# Side-chain replacements in a minibinder against TsaE

A lysine at the end of a glycine-rich loop is the landmark of this site on TsaE, a tRNA threonylcarbamoyladenosine biosynthesis protein from Candidatus Marinimicrobia. Lysine and loop belong to a P-loop, the motif that cradles nucleotide phosphates in many ATPases.

Target sequence: MSISQPAIGEAEIVTLSAEETFNEGKNFASRLNGGEVIALVGELGAGKTVFTKGLCKGLDVKNPVISPTFTIANEYDADFKIYHFDAYRLSGSEDAAAIGIEDYMMGDGVCIIEWADKVKEIIPEDAMWIYFRHDEDRETGRILRIVSAGDS

Starting binder sequence: HIKLDPEAAYDLGNIIDEVEYILIMTKETRDSEVVYKNFKEVADVYMSSDNKQIRDLMSEMFDEFLSLGGTYEALEEVLKLLRKALRENQ

The binder is a helical protein of 90 residues. Its helix 1 runs past the target's lysine, K48, and supplies most of the contacts, with others coming from helices 2 and 4. All structures and binding outcomes here are computed, not measured. Each variant makes replacements in the working design, meaning the best binder so far.

## Y21D

Binder Y21, in helix 1, rests against target F22 and K53. The Y21D variant's engagement with the target likely fades sharply, so the working design is unchanged.

The variant cannot be placed reliably on the target. A tyrosine ring can cover both a phenylalanine and the hydrocarbon stem of a lysine, and a short, charged aspartate probably does neither.

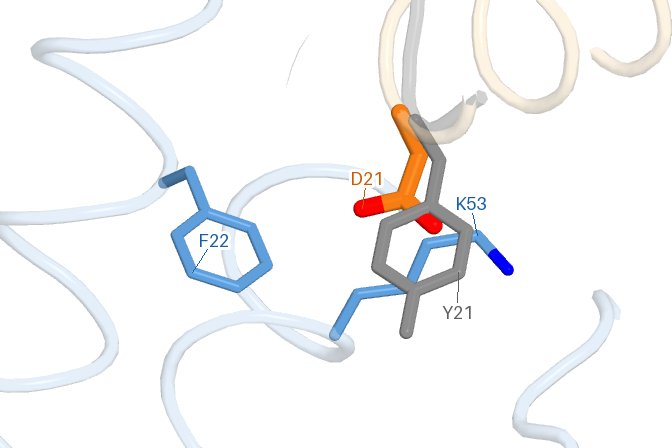
Binder Y21D beside target F22 and K53, with the old side chain gray, the new one orange and target residues blue. These views use one predicted model apiece and draw its polar contacts as dashes; the text follows the consensus of the predictions, so the two can differ.

## P6L and I24T

In helix 1, the backbone of binder P6 hydrogen-bonds to target Y88, while binder I24 nestles against target A18, E19 and F22. For P6L with I24T, predicted binding is much lower, and neither is kept.

No dependable bound arrangement emerges. Threonine may be too small and polar for its patch, or losing proline may alter the start of the helix, but the pair does not separate these possibilities.

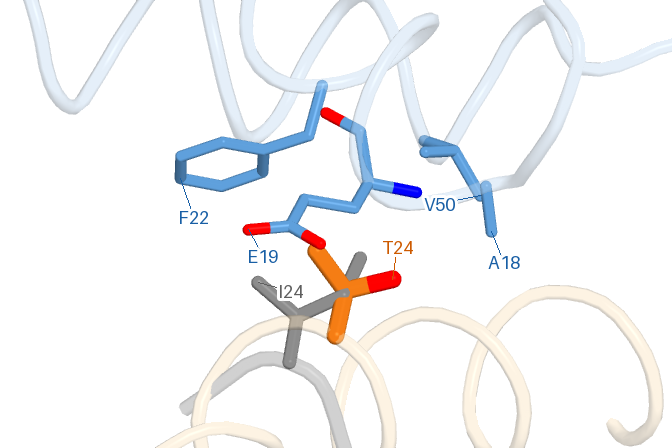
Binder I24T with target A18, E19, F22 and V50.

## D11L

Binder D11, in helix 1, only grazes target T69. With D11L introduced, the modelled affinity rises, and this variant becomes the working design.

The leucine lies against target F70. Elsewhere, binder Y46 also meets that ring, and binder E18 gains a hydrogen bond to the backbone of target S67. The likely benefit is that an underused charge gives way to a nonpolar side chain that helps bury an aromatic surface.

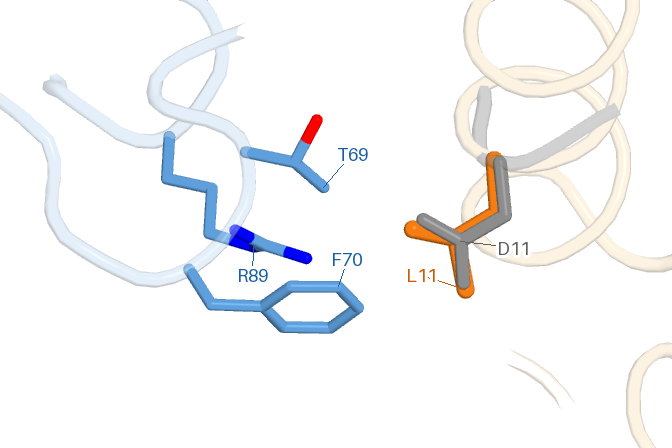
Binder D11L with target T69, F70 and R89.

## G13H and Y21Q

Binder G13 brushes target G45, and farther along helix 1, binder Y21 covers target F22 and K53. This double variant's engagement is predicted to weaken greatly, and both replacements are dropped.

Its position on the target is too uncertain to assign contacts. Losing the tyrosine ring could be enough, as Y21D suggests, though histidine may also crowd the target's P-loop.

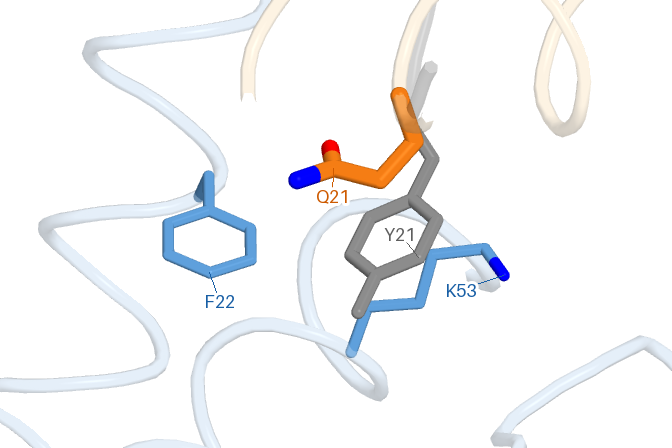
Binder Y21Q with target F22 and K53.

## Y10Q and E20D

Binder Y10, in helix 1, sits among target L44, T69, D86, Y88 and W115 and hydrogen-bonds to that aspartate. Binder E20, in the same helix, touches target A18. For Y10Q with E20D, computed binding is far lower, so the working design stays as it is.

Glutamine still reaches target L44, Y88 and W115 but loses T69 and D86, including the hydrogen bond. The new aspartate keeps its contact with target A18. The lost tyrosine contacts are a plausible cause, although shortening the acid may also contribute.

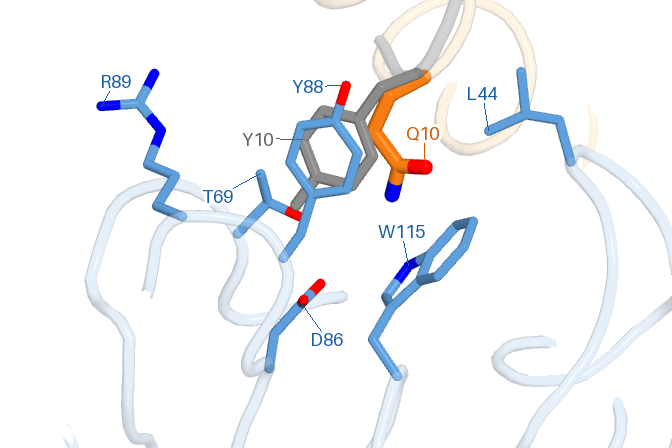
Binder Y10Q with target L44, T69, D86, Y88, R89 and W115.

## Y46F and R83Y

Binder Y46, in helix 2, leans on target F70, while binder R83, in helix 4, scarcely reaches target T140. With Y46F and R83Y introduced, the expected affinity rises, and both join D11L in the working design.

The new tyrosine lies against target E139 and T140. The phenylalanine has no consistent target contact in this model, and binder D17 loses touch with target V50. A ring resting on the target loop could explain the gain, but neither replacement is tested alone.

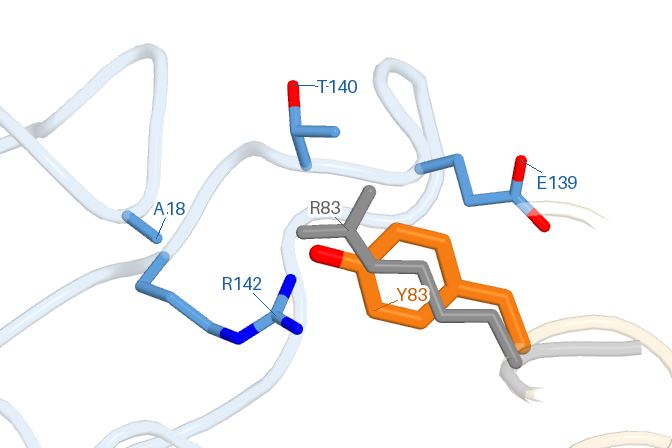
Binder R83Y with target A18, E139, T140 and R142.

## L86H

Binder L86, in helix 4, meets target L44. The L86H variant's engagement likely falls steeply, and the leucine stays.

Histidine keeps the contact with target L44 and adds one with target H134, so contacts alone do not explain the loss. One possibility is that partly burying a polar ring against leucine costs more than the added contact repays.

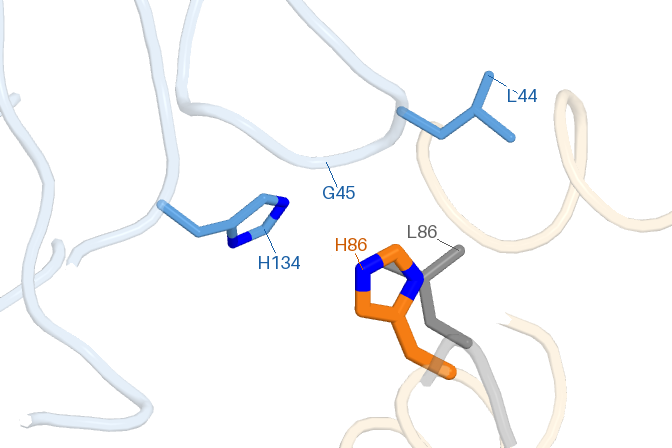
Binder L86H with target L44, G45 and H134.

## D17E

Binder D17, in helix 1, touches target T49 and hydrogen-bonds to it. For D17E, predicted binding is higher, and the replacement is carried forward.

Glutamate fits against target G45, G47, T49 and V50 and hydrogen-bonds to the backbone of target G47, K48, T49 and V50. Elsewhere, binder Y10 picks up contact with target W115, and binder E20 loses contact with target V50.

A P-loop points its backbone NH groups inward, forming a nest for an anion. One extra methylene probably lets the carboxylate reach this nest and sit much as a phosphate would. Two residues of the same charge can thus serve quite differently.

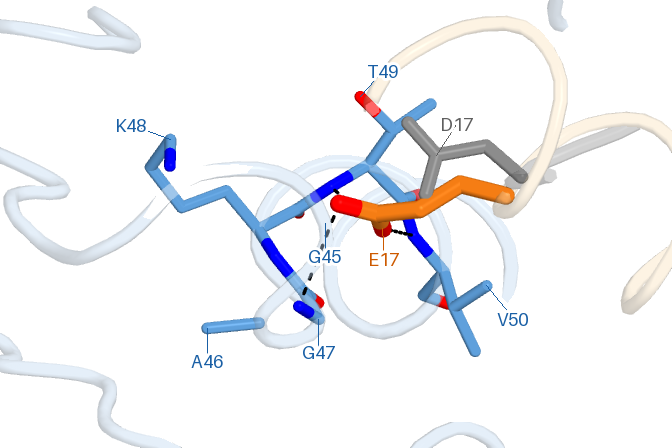
Binder D17E with target G45, A46, G47, K48, T49 and V50.

## Y10I

Binder Y10 still contacts target L44, T69, D86, Y88 and W115 from helix 1, with its hydrogen bond to D86. With Y10I introduced, the modelled affinity falls, so the working design keeps tyrosine.

Like glutamine, isoleucine retains target L44, Y88 and W115 but misses T69 and D86. Binder E18 also loses its bond to target S67, and binder V45 parts from target F70. That a polar and a nonpolar replacement lose the same local contacts suggests this pocket favors tyrosine's long ring tipped with a hydroxyl.

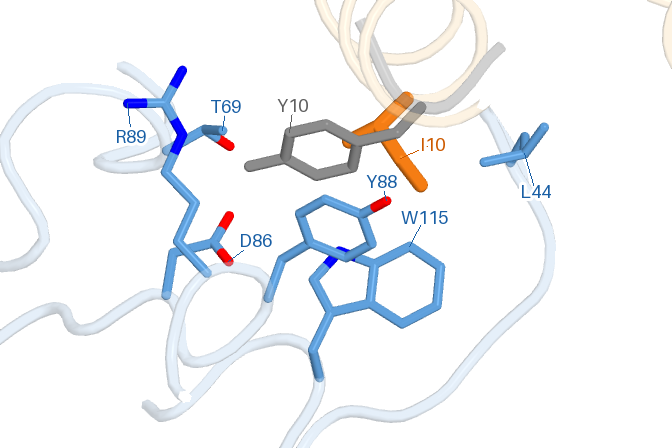
Binder Y10I with target L44, T69, D86, Y88, R89 and W115.

## E7D

Binder E7, early in helix 1, forms a salt bridge with target R89. The E7D variant's engagement likely remains steady, and it is not adopted.

Aspartate makes the same bridge. A flexible arginine can presumably follow a shorter acid in a way that the P-loop backbone cannot.

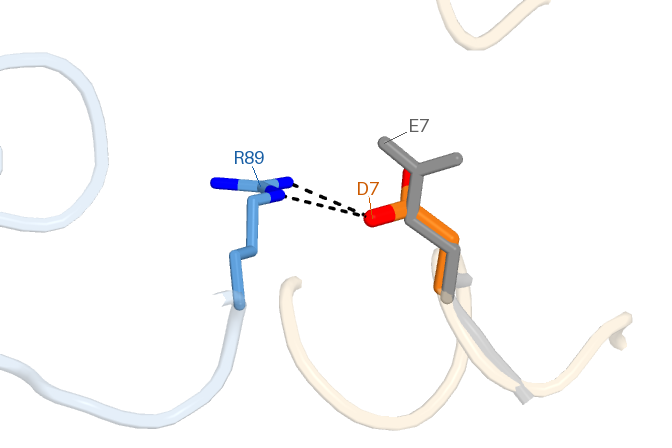
Binder E7D with target R89.

## Q90K

Binder Q90, in the loop that ends the chain, now only skims target L44 and H134. For Q90K, computed binding is about the same, and glutamine is retained.

Lysine makes glancing contact with target E43 and H134 but forms no salt bridge. The chain end is probably too loosely engaged for the charge to matter.

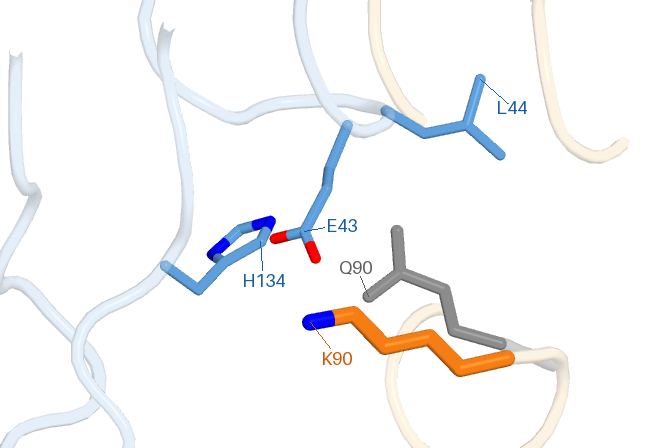
Binder Q90K with target E43, L44 and H134.

## V45M

Binder V45, in helix 2, touches target F70. With V45M introduced, the predicted affinity holds steady, and the working design keeps valine.

Methionine reaches target I66 as well as F70. The cost of ordering its flexible side chain may offset the extra packing.

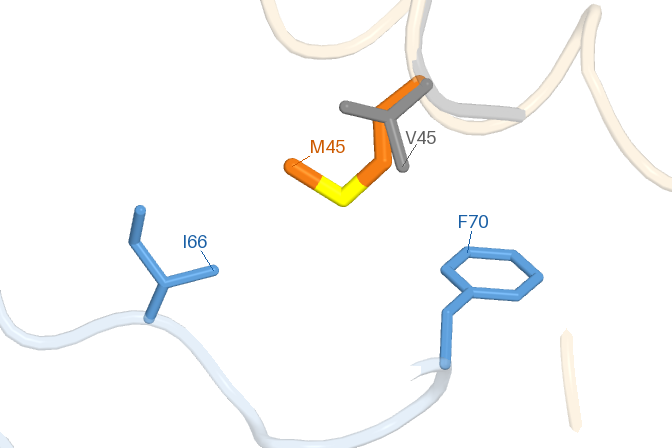
Binder V45M with target I66 and F70.

## E20K

Binder E20, in helix 1, lies against target A18 and now forms a salt bridge with target R142. The E20K variant's engagement is expected to drop sharply, and it is set aside.

Lysine touches target A18 and V50 and hydrogen-bonds to the backbone of target G45, but it brings a positive charge close to target R142. Binder Y83 trades its packing against target E139 and T140 for a hydrogen bond to R142, and binder Y10 exchanges target W115 for R89. Turning attraction into repulsion, together with these shifts, likely outweighs the new contacts.

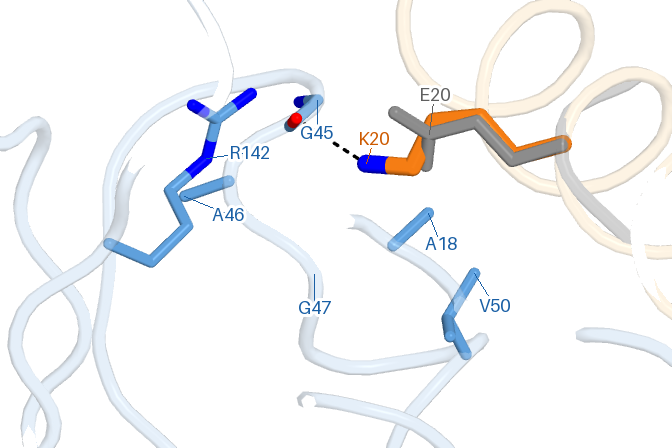
Binder E20K with target A18, G45, V50 and R142.

## M25Q

Binder M25, in helix 1, makes no lasting contact with the target. For M25Q, modelled binding is essentially unchanged, and methionine stays.

Glutamine finds no regular partner either, probably because this position lies outside the interface.

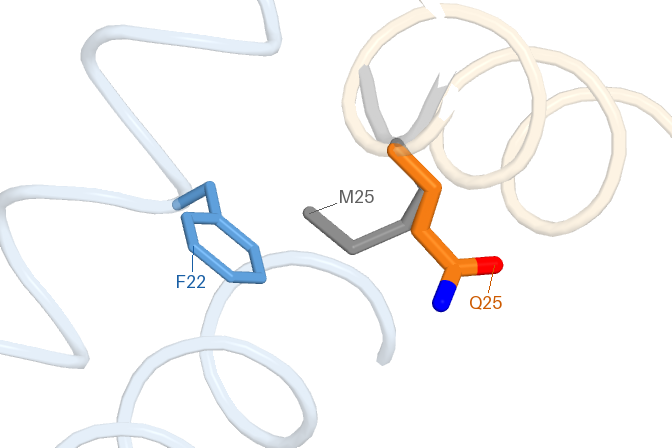
Binder M25Q with target F22.

## A9L

Binder A9, in helix 1, lightly touches target L44. With A9L introduced, the expected affinity stays level, and the replacement is not kept.

Leucine makes the same marginal contact. Added nonpolar bulk presumably helps only when it points toward a surface it can cover.

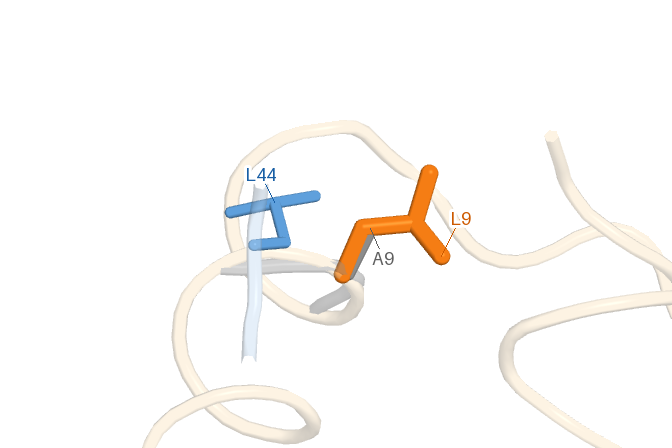
Binder A9L with target L44.

## The resulting design

The best design carries D11L, D17E, Y46F and R83Y. It is predicted to bind far better than the starting design, and its interface is modelled with confidence. In this complex, binder F46 does touch target F70, although that contact was not consistent when the replacement first appeared.

Best binder sequence: HIKLDPEAAYLLGNIIEEVEYILIMTKETRDSEVVYKNFKEVADVFMSSDNKQIRDLMSEMFDEFLSLGGTYEALEEVLKLLYKALRENQ

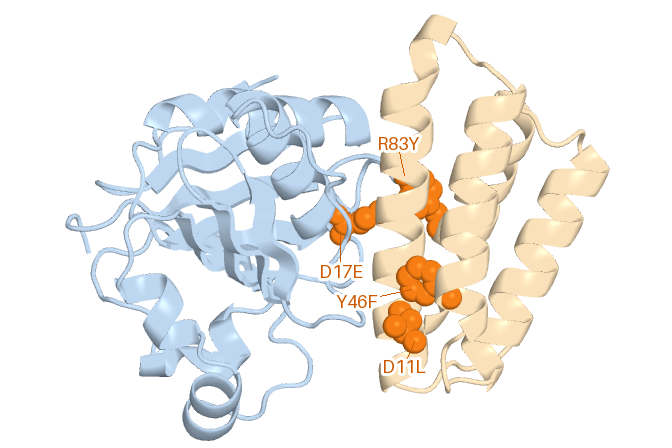
The whole complex, with the target pale blue, the binder pale orange and the side chains changed by D11L, D17E, Y46F and R83Y as orange spheres.

## What this target wants from a binder

The predictions favor an interface carried by binder helix 1. They prefer glutamate at position 17, long enough to reach the target's P-loop backbone. Flanking it, they favor tyrosine at 10 to bond with target D86, an aromatic ring at 21 against target F22 and K53, and an acid at 20 facing target R142.

Around this core, the models favor leucine at binder position 11 against target F70 and leucine at 86 against target L44. Binder F46 and Y83 are supported only as a pair, as is keeping P6 and I24. The replacements tried at binder positions 7, 9, 25, 45 and 90 make little predicted difference.

The predictions argue against removing the rings at binder positions 10 and 21, placing a positive charge at 20, or putting histidine at 86. They favor matching each side chain's reach, charge and polarity to its patch of the target over simply adding contacts.